Engineer: The target is a Rieske domain-containing protein from Bradymonadales, possibly just one domain of it: MAGPVVDAVRFVDVAGVDEVVEGEGKIVFVGARRLALFRDGEDVHCIENRCPHAGGFLGLGRVEGCQVRCPRHDWAFDFTTGDCLSDPRYDVRRYPVRVEGGRVLVGVAE

The starting design is a 71-residue minibinder: RNNFNFEDREEFFEELADYFAEMVEEYLERGGFEAFQRAMRRIVRRMGPEVARDATEFFREYVERRARRRQ

Predicted starting complex, target first:
């Protein structure tokens, strides 16, 4: 049973869970939002796709453990916390994730 | 539609073309259809078939426009 995160959050089906491969990001779309999914074992995490440094695609970055490196300038982000390891002023936003019936759902504000 | 406005769509696909710059150059210089197919398969895997279809249209027009300018 999926519980609500907050009253103003809507969960959107964005991908099959088997489409989110360990070691590789996946870019998904919710309206105008461009988001990146990353797998960590049985967990799936979601962050903004746009790197806050220079706009590279984090979902296309090199994954190592719980970190992804932006393809443009190799800035590192922990996708489980949103922390920017290269410069702590540039954290990325995380979005809630639920996995139901083999599908990945991402929570977005209404 | 594919969830983009015109400004966001063009910016998105221009950034994607920068990421796949090697494919764009290989296709323009050497007719590298295999490089193009590899890039599209990666886009399908990483972003889904709808994005890949839009990227194919964008890149084809972009490459053709650049090729005509070189003539």
């Amino acid at each position: 049973m999926a519980g609500p995160v907050v009253d103003a959050v809507r969960f959107v089906d964005v991908a099959g869970v088997d489409e989110v491969v360990e070691g590789e990001g996946k870019i998904v779309f919710v309206g105008a939002r461009r988001l990146a999914l990353f797998r960590d074992g049985e967990d799936v995490h979601c962050i903004e796709n746009r790197c806050p440094h220079a706009g590279g695609f984090l979902g296309l970055g090199r994954v190592e453990g719980c970190q992804v490196r932006c393809p443009r300038h190799d800035w590192a982000f922990d996708f489980t916390t949103g922390d920017c390891l290269s410069d702590p002023r540039y954290d990325v936003r995380r979005y809630p994730v639920r996995v139901e019936g083999g599908r990945v759902l991402v929570g977005v504000a209404e | 539609r594919n969830n983009f406005n015109f400004e966001d769509r063009e910016e998105f696909f221009e950034e994607l073309a920068d990421y796949f710059a090697e494919m764009v150059e290989e296709y323009l210089e050497r007719g590298g259809f295999e490089a193009f197919q590899r890039a599209m398969r990666r886009i399908v895997r990483r972003m889904g078939p709808e994005v890949a279809r839009d990227a194919t249209e964008f890149f084809r027009e972009y490459v053709e426009r650049r090729a005509r300018r070189r003539q």

Where does it sit?

Analyst: It covers a hydrophobic patch formed by target Ile27, Phe29, Phe57, Leu60 and Pro71, with charged Glu24, Arg34 and Arg72 nearby. Every structure and binding outcome here is computed, not measured.

Engineer: What about Glu11 to Asp, Glu15 to Asp and Met47 to Leu?

Analyst: In the binder's first helix, Glu11 grazes target Arg50, while Glu15 lies against target Phe57 and pairs with Arg72. Second-helix Met47 contacts target Ile27 and Leu60. Predicted binding is far weaker, with no reliable pose. Shorter acids may miss their partners, but no mutation is isolated.

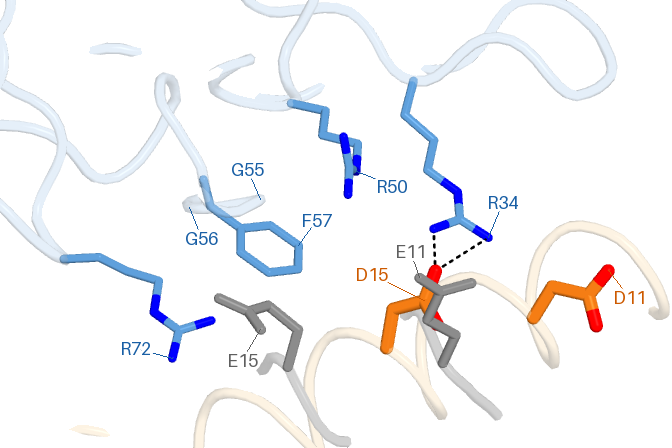
Glu15 to Asp and Glu11 to Asp near target Arg50, Phe57 and Arg72, with old side chains gray, new ones orange and target residues blue. Here and below, any dashes link polar atoms that lie close in one sampled model; only those that persist from model to model count as bonds in the text.

Engineer: And Tyr19 to Trp alone?

Analyst: This first-helix tyrosine touches target Leu60 and Pro71 and hydrogen-bonds to Leu60's backbone. The variant is predicted to bind much more weakly and cannot be placed confidently. This pose may need the hydroxyl or lack room for tryptophan.

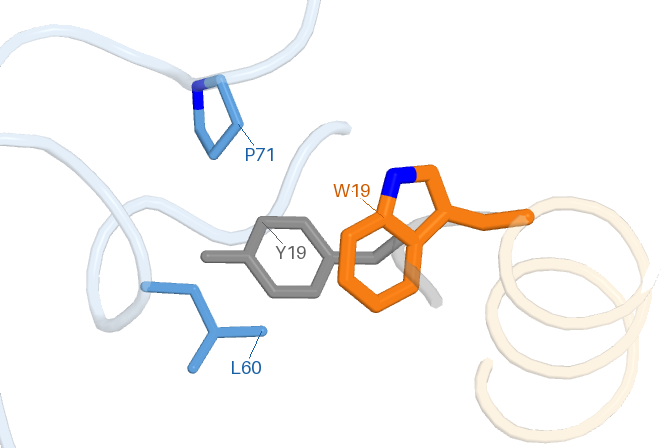
Tyr19 to Trp, overlaid on the parent's pose, beside target Leu60 and Pro71.

Engineer: Glu15 to Phe?

Analyst: That replaces the acid touching target Phe57 and Arg72. Predicted binding weakens sharply, leaving no dependable pose. Losing the salt bridge is a plausible cause.

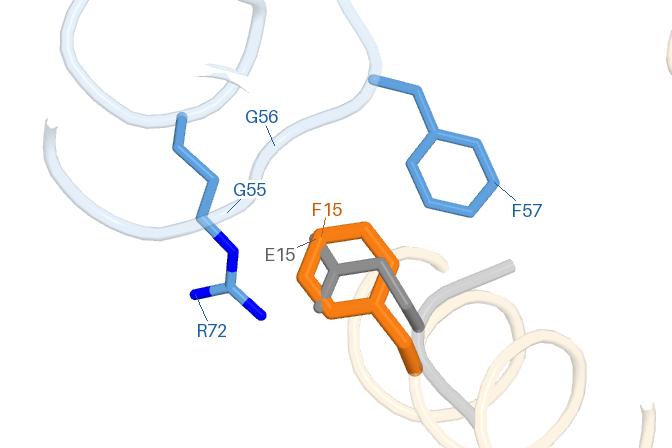
Glu15 to Phe on the parent's pose, near target Phe57 and Arg72.

Engineer: Asp8 to Leu with Asp18 to Ser?

Analyst: Both are in the first helix, where Asp8's backbone bonds to target Arg34 and Asp18 pairs with target Arg72. Modelled binding is far weaker and placement uncertain. Removing acids near these arginines may cost electrostatic attraction.

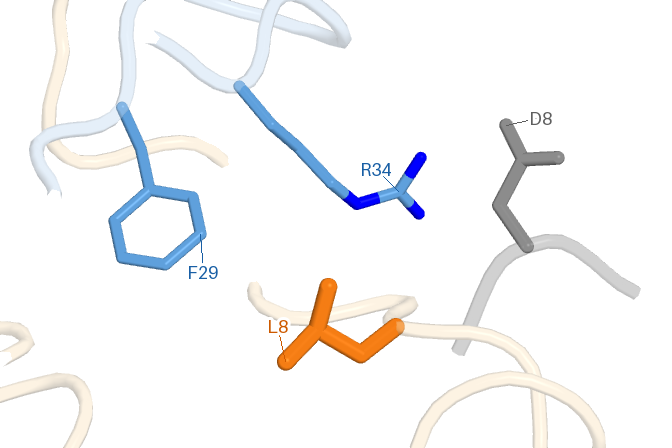
Asp8 to Leu on the parent's pose, near target Phe29 and Arg34.

Engineer: How do Asn3 to Gln and Phe12 to Met fare?

Analyst: Asn3, in the binder's opening loop, skims target Phe29, Gly31 and Ala32. Binder Phe12 rests against target Phe29, Arg34 and Phe57. Much weaker binding is predicted, without a trustworthy pose. Flexible methionine may substitute poorly for a ring among aromatics.

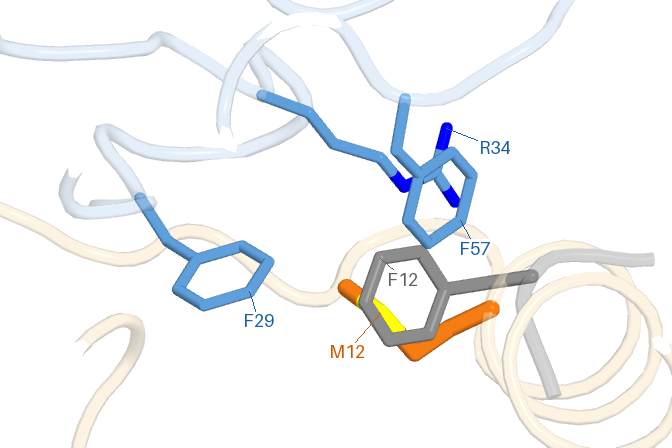
Phe12 to Met on the parent's pose, among target Phe29, Arg34 and Phe57.

Engineer: Glu11 to Tyr and Arg46 to His?

Analyst: Glu11 only brushes target Arg50. Second-helix Arg46 pairs with target Glu24, touches Leu60 and bonds to the backbones of Gly25, Ile27 and Gly59. Predicted binding falls steeply, and no clear pose emerges. Histidine probably lacks the reach and charge for that network, though tyrosine could contribute.

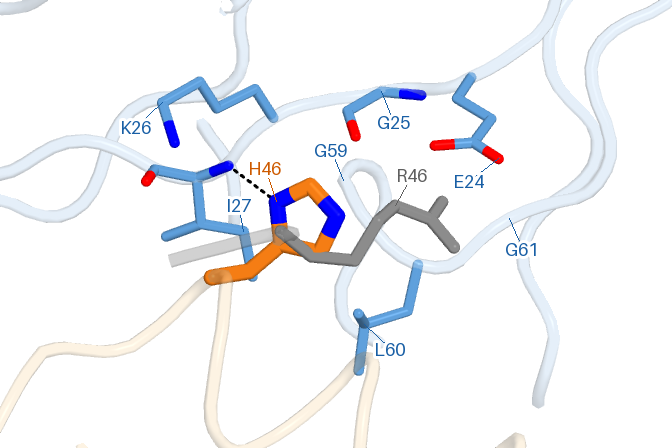
Arg46 to His near target Glu24, Gly25, Gly59 and Leu60.

Engineer: Take Glu11 to Lys, Glu15 to Met and Leu16 to Met.

Analyst: Glu11 lies near target Arg50, Glu15 pairs with target Arg72, and Leu16 grazes target Phe57 and Leu60. Computed binding is far weaker, with no settled pose. A more positive helix may suit these arginines poorly.

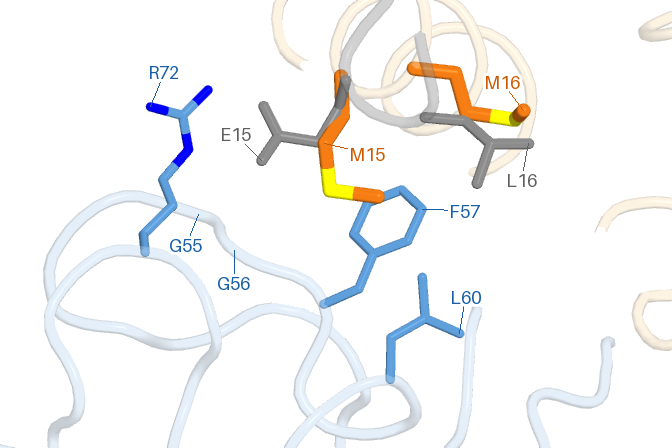
Glu15 to Met and Leu16 to Met on the parent's pose, near target Phe57, Leu60 and Arg72.

Engineer: What does Arg9 to Asn do?

Analyst: First-helix Arg9 has no steady target contact. Predicted binding is stronger, and this becomes the parent. Asn9 touches target Phe29 and hydrogen-bonds to Arg34 and Gly31's backbone. A short neutral amide probably fits beside Arg34 better than another positive charge.

The pose also shifts. Binder Asn3 bonds to the backbones of target Asp13 and Gly31, and binder Phe12 reaches target Ile27. Binder Glu15 loses its packing and salt bridge, and Tyr19 its bond to target Leu60.

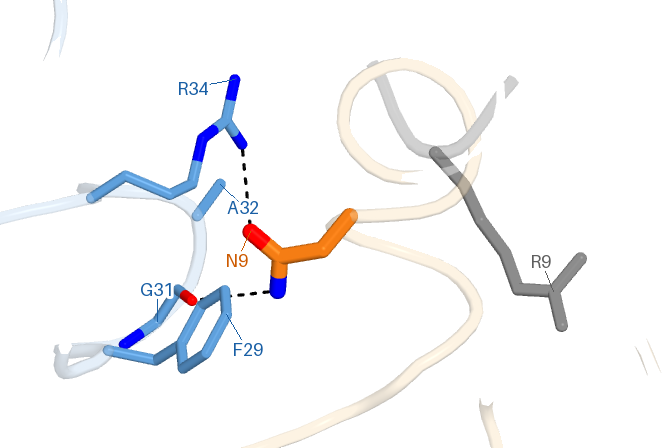
Arg9 to Asn beside target Phe29, Gly31 and Arg34.

Engineer: Now Glu11 to Asp, Tyr19 to Trp and Arg46 to Lys?

Analyst: In this parent, Glu11 has no steady partner. Tyr19 touches target Phe57, Pro71 and Arg72, bonding to Pro71's backbone. Binder Arg46 contacts target Glu24, Gly25 and Lys26. The combination strengthens predicted binding and is carried forward.

Asp11 forms a salt bridge with target Arg34, Trp19 adds target Leu60 to its packing, and Lys46 keeps only the backbone bond to target Lys26. Binder Asp8 regains its bond to Arg34, while binder Phe20 leaves Leu60. The shifted pose may explain why Asp11 and Trp19 are now accommodated, but no single mutation can take credit.

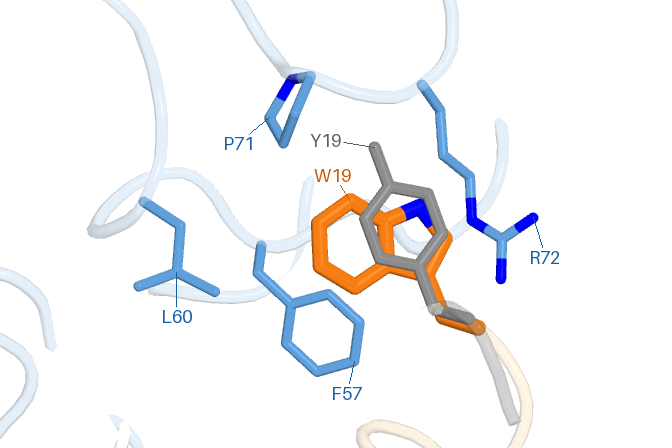
Tyr19 to Trp among target Phe57, Leu60, Pro71 and Arg72.

Engineer: Trp19 to Met, Glu22 to Trp and Met47 to Trp?

Analyst: Trp19 covers the patch around target Pro71, Glu22 brushes target Arg72, and Met47 now meets target Ile27 and Phe29. Predicted binding is much weaker, with no reliable placement. Losing one ring and crowding in others may spoil the fit.

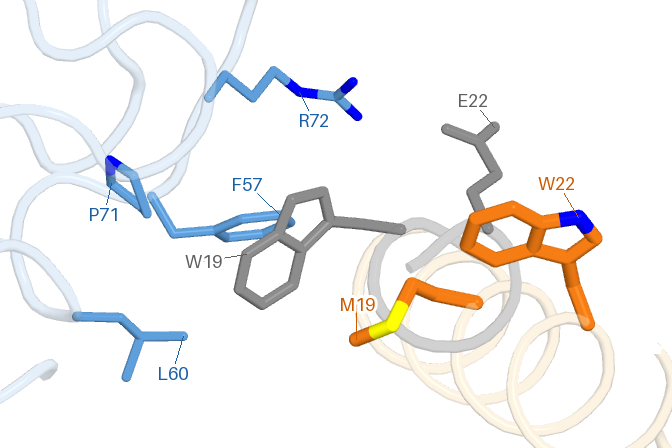
Trp19 to Met and Glu22 to Trp on the parent's pose, near target Phe57, Pro71 and Arg72.

Engineer: What about Asp8 to Phe, Phe13 to Gln and Glu15 to Pro?

Analyst: Asp8's backbone bonds to target Arg34, Phe13 leans on target Phe29, and Glu15 skims target Phe57. Expected binding drops greatly, and the pose is unresolved. Proline may disrupt the first helix, while glutamine removes an aromatic surface.

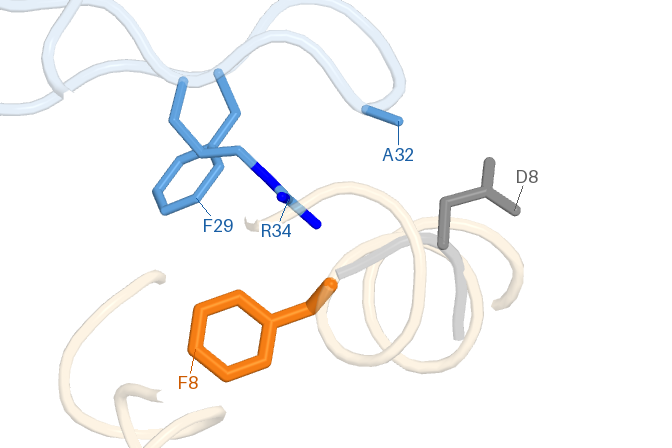
Asp8 to Phe on the parent's pose, near target Phe29, Ala32 and Arg34.

Engineer: Glu15 to Tyr with Leu16 to Glu?

Analyst: Glu15 hardly reaches target Phe57, whereas Leu16 now rests against it. This variant has far weaker predicted binding and no convincing pose. Burying a charge against that ring is a likely penalty.

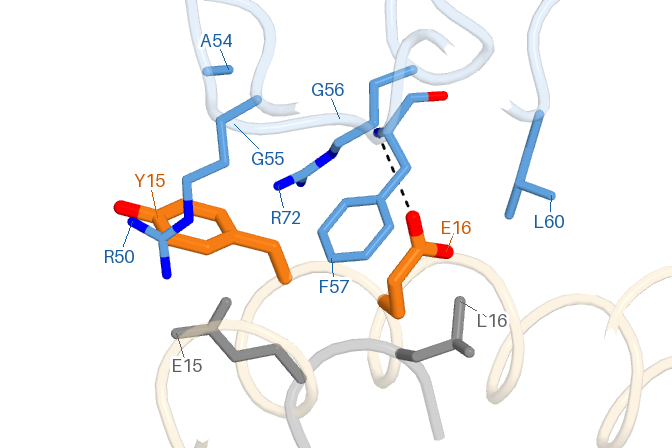
Glu15 to Tyr and Leu16 to Glu near target Arg50, Phe57 and Leu60.

Engineer: Asp11 to Ser and Val51 to Glu?

Analyst: Asp11 pairs with target Arg34, and third-helix Val51 touches target Phe29. Binding is predicted to be much weaker. Ser11 makes no steady contact, while Glu51 still meets Phe29. The lost salt bridge and an acid on a hydrophobic surface could both matter.

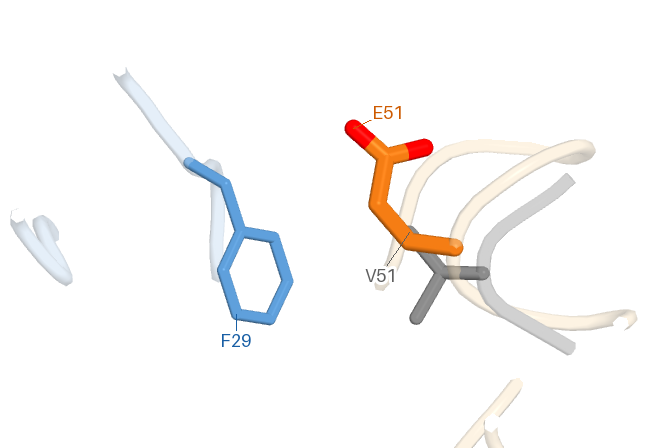
Val51 to Glu beside target Phe29.

Engineer: And Trp19 to Val with Val51 to Lys?

Analyst: Trp19 spans target Phe57, Leu60, Pro71 and Arg72, and binder Val51 sits on target Phe29. Modelled binding weakens greatly, with no firm pose. Valine is probably too small for that span, and lysine may suit Phe29 poorly.

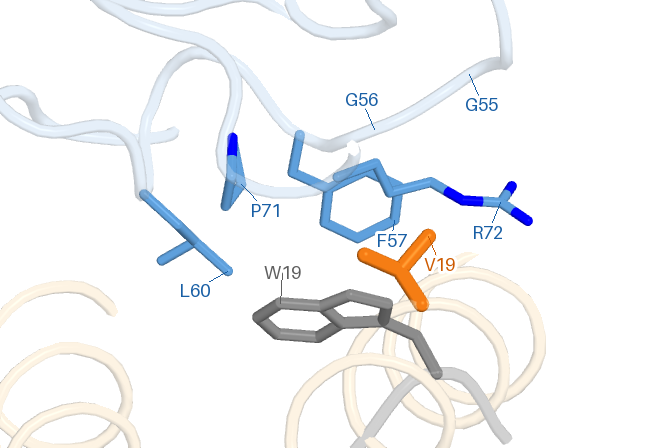
Trp19 to Val near target Phe57, Leu60, Pro71 and Arg72.

Engineer: Asp11 to Glu and Leu16 to Ala?

Analyst: The old residues engage target Arg34 and Phe57, respectively. Predicted binding is far weaker and the placement unclear. Alanine may leave a gap, and the longer acid may align poorly with Arg34.

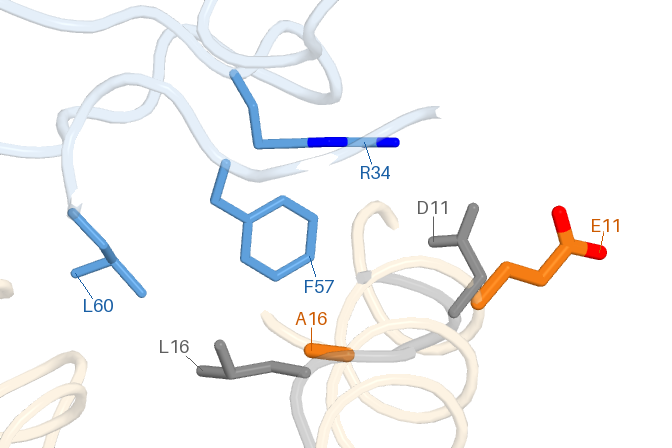
Leu16 to Ala and Asp11 to Glu near target Arg34, Phe57 and Leu60.

Engineer: How about Asn9 to Lys and Phe13 to Asn?

Analyst: Both touch target Phe29, and Asn9 also bonds to target Gly31 and Arg34. The prediction is much weaker binding, without a dependable pose. Returning positive charge beside Arg34 and removing a ring from Phe29's surroundings may each hurt.

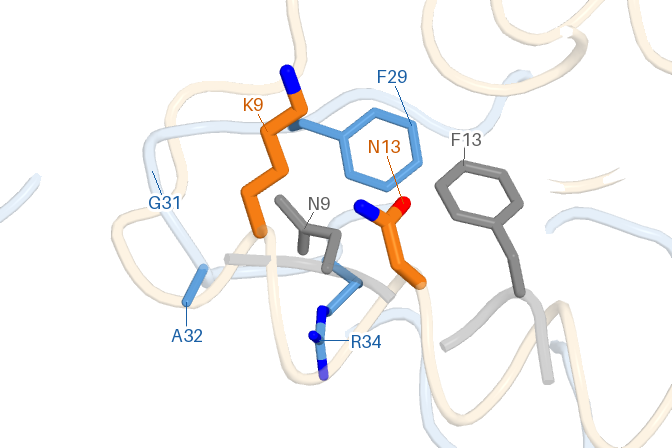
Asn9 to Lys and Phe13 to Asn on the parent's pose, near target Phe29, Gly31 and Arg34.

Engineer: Asp8 to Glu with Tyr27 to Glu?

Analyst: Asp8 bonds through its backbone to target Arg34, while first-helix Tyr27 has no steady target contact. Predicted binding comes out stronger, making this the parent. Glu8 keeps that bond and reaches target Gly31, while Glu27 stays unengaged. Binder Asn2 gains contacts with target Val12 and Phe29's backbone, and binder Lys46 pairs with target Glu24, though binder Asn3 loses its bond to Gly31. Glu8's reach may help, but its effect is not isolated.

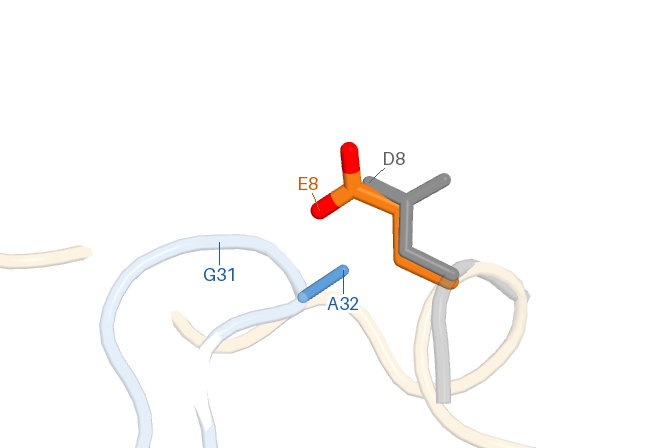
Asp8 to Glu beside target Gly31 and Ala32.

Engineer: Val24 to Tyr and Gly48 to Pro?

Analyst: First-helix Val24 has no steady target contact, and loop residue Gly48 grazes target Lys26. Predicted binding is essentially unchanged, so the parent stays. Tyr24 remains unengaged, and Pro48 meets target Val28. Binder Glu15 and Phe20 gain packing on target Phe57 and Leu60, respectively, while binder Trp19 loses Leu60. Binder Lys46 trades target Glu24 and Lys26 for Ile27's backbone. These exchanges may cancel.

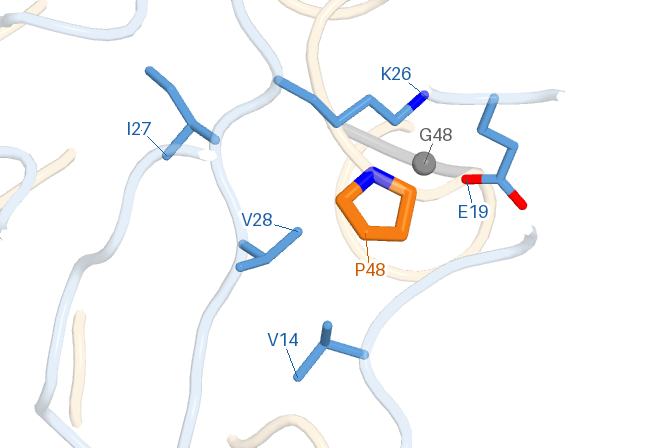
Gly48 to Pro near target Lys26, Ile27 and Val28.

Engineer: Which design is best overall?

Analyst: The one carrying Asp8 to Glu, Arg9 to Asn, Glu11 to Asp, Tyr19 to Trp, Tyr27 to Glu and Arg46 to Lys. Its interface is confidently modelled, and its predicted binding is far stronger than the starting design's: RNNFNFEENEDFFEELADWFAEMVEEELERGGFEAFQRAMRRIVRKMGPEVARDATEFFREYVERRARRRQ

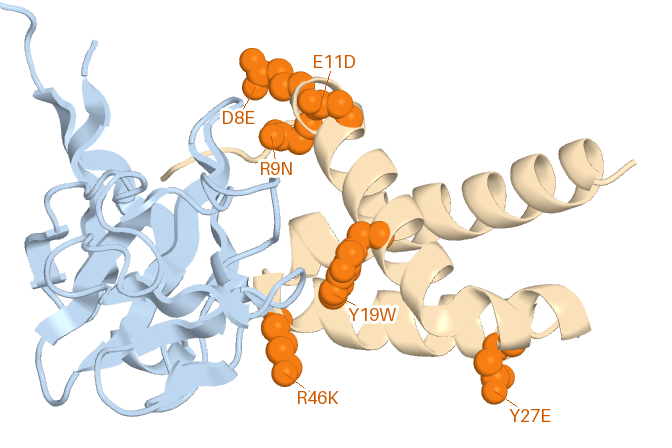
The final complex, with the target pale blue, the binder pale orange and changed side chains as orange spheres.

Engineer: So what does this target want from a binder?

Analyst: The predictions favor hydrophobic cover for target Ile27, Phe29, Phe57 and Leu60. The binder supplies it with aromatic Phe12, Phe13 and Trp19, supported by Phe4, Leu16, Ile43, Met47 and Val51. Around target Gly31 and Arg34, they favor a small neutral amide at binder position 9, the only gain traced to a single mutation, accompanied by Glu8 and Asp11. Binder Glu15 and Lys46 complement target Arg50 and Glu24, respectively.

They disfavor charges at binder positions 16 and 51, loss of the central aromatic rings, proline within the first helix, and positive residues facing the target's arginines, although those lessons come from combined mutations. Preferences also appear to depend on context: tryptophan at position 19 greatly weakens predicted binding in the starting design, yet belongs to the best one.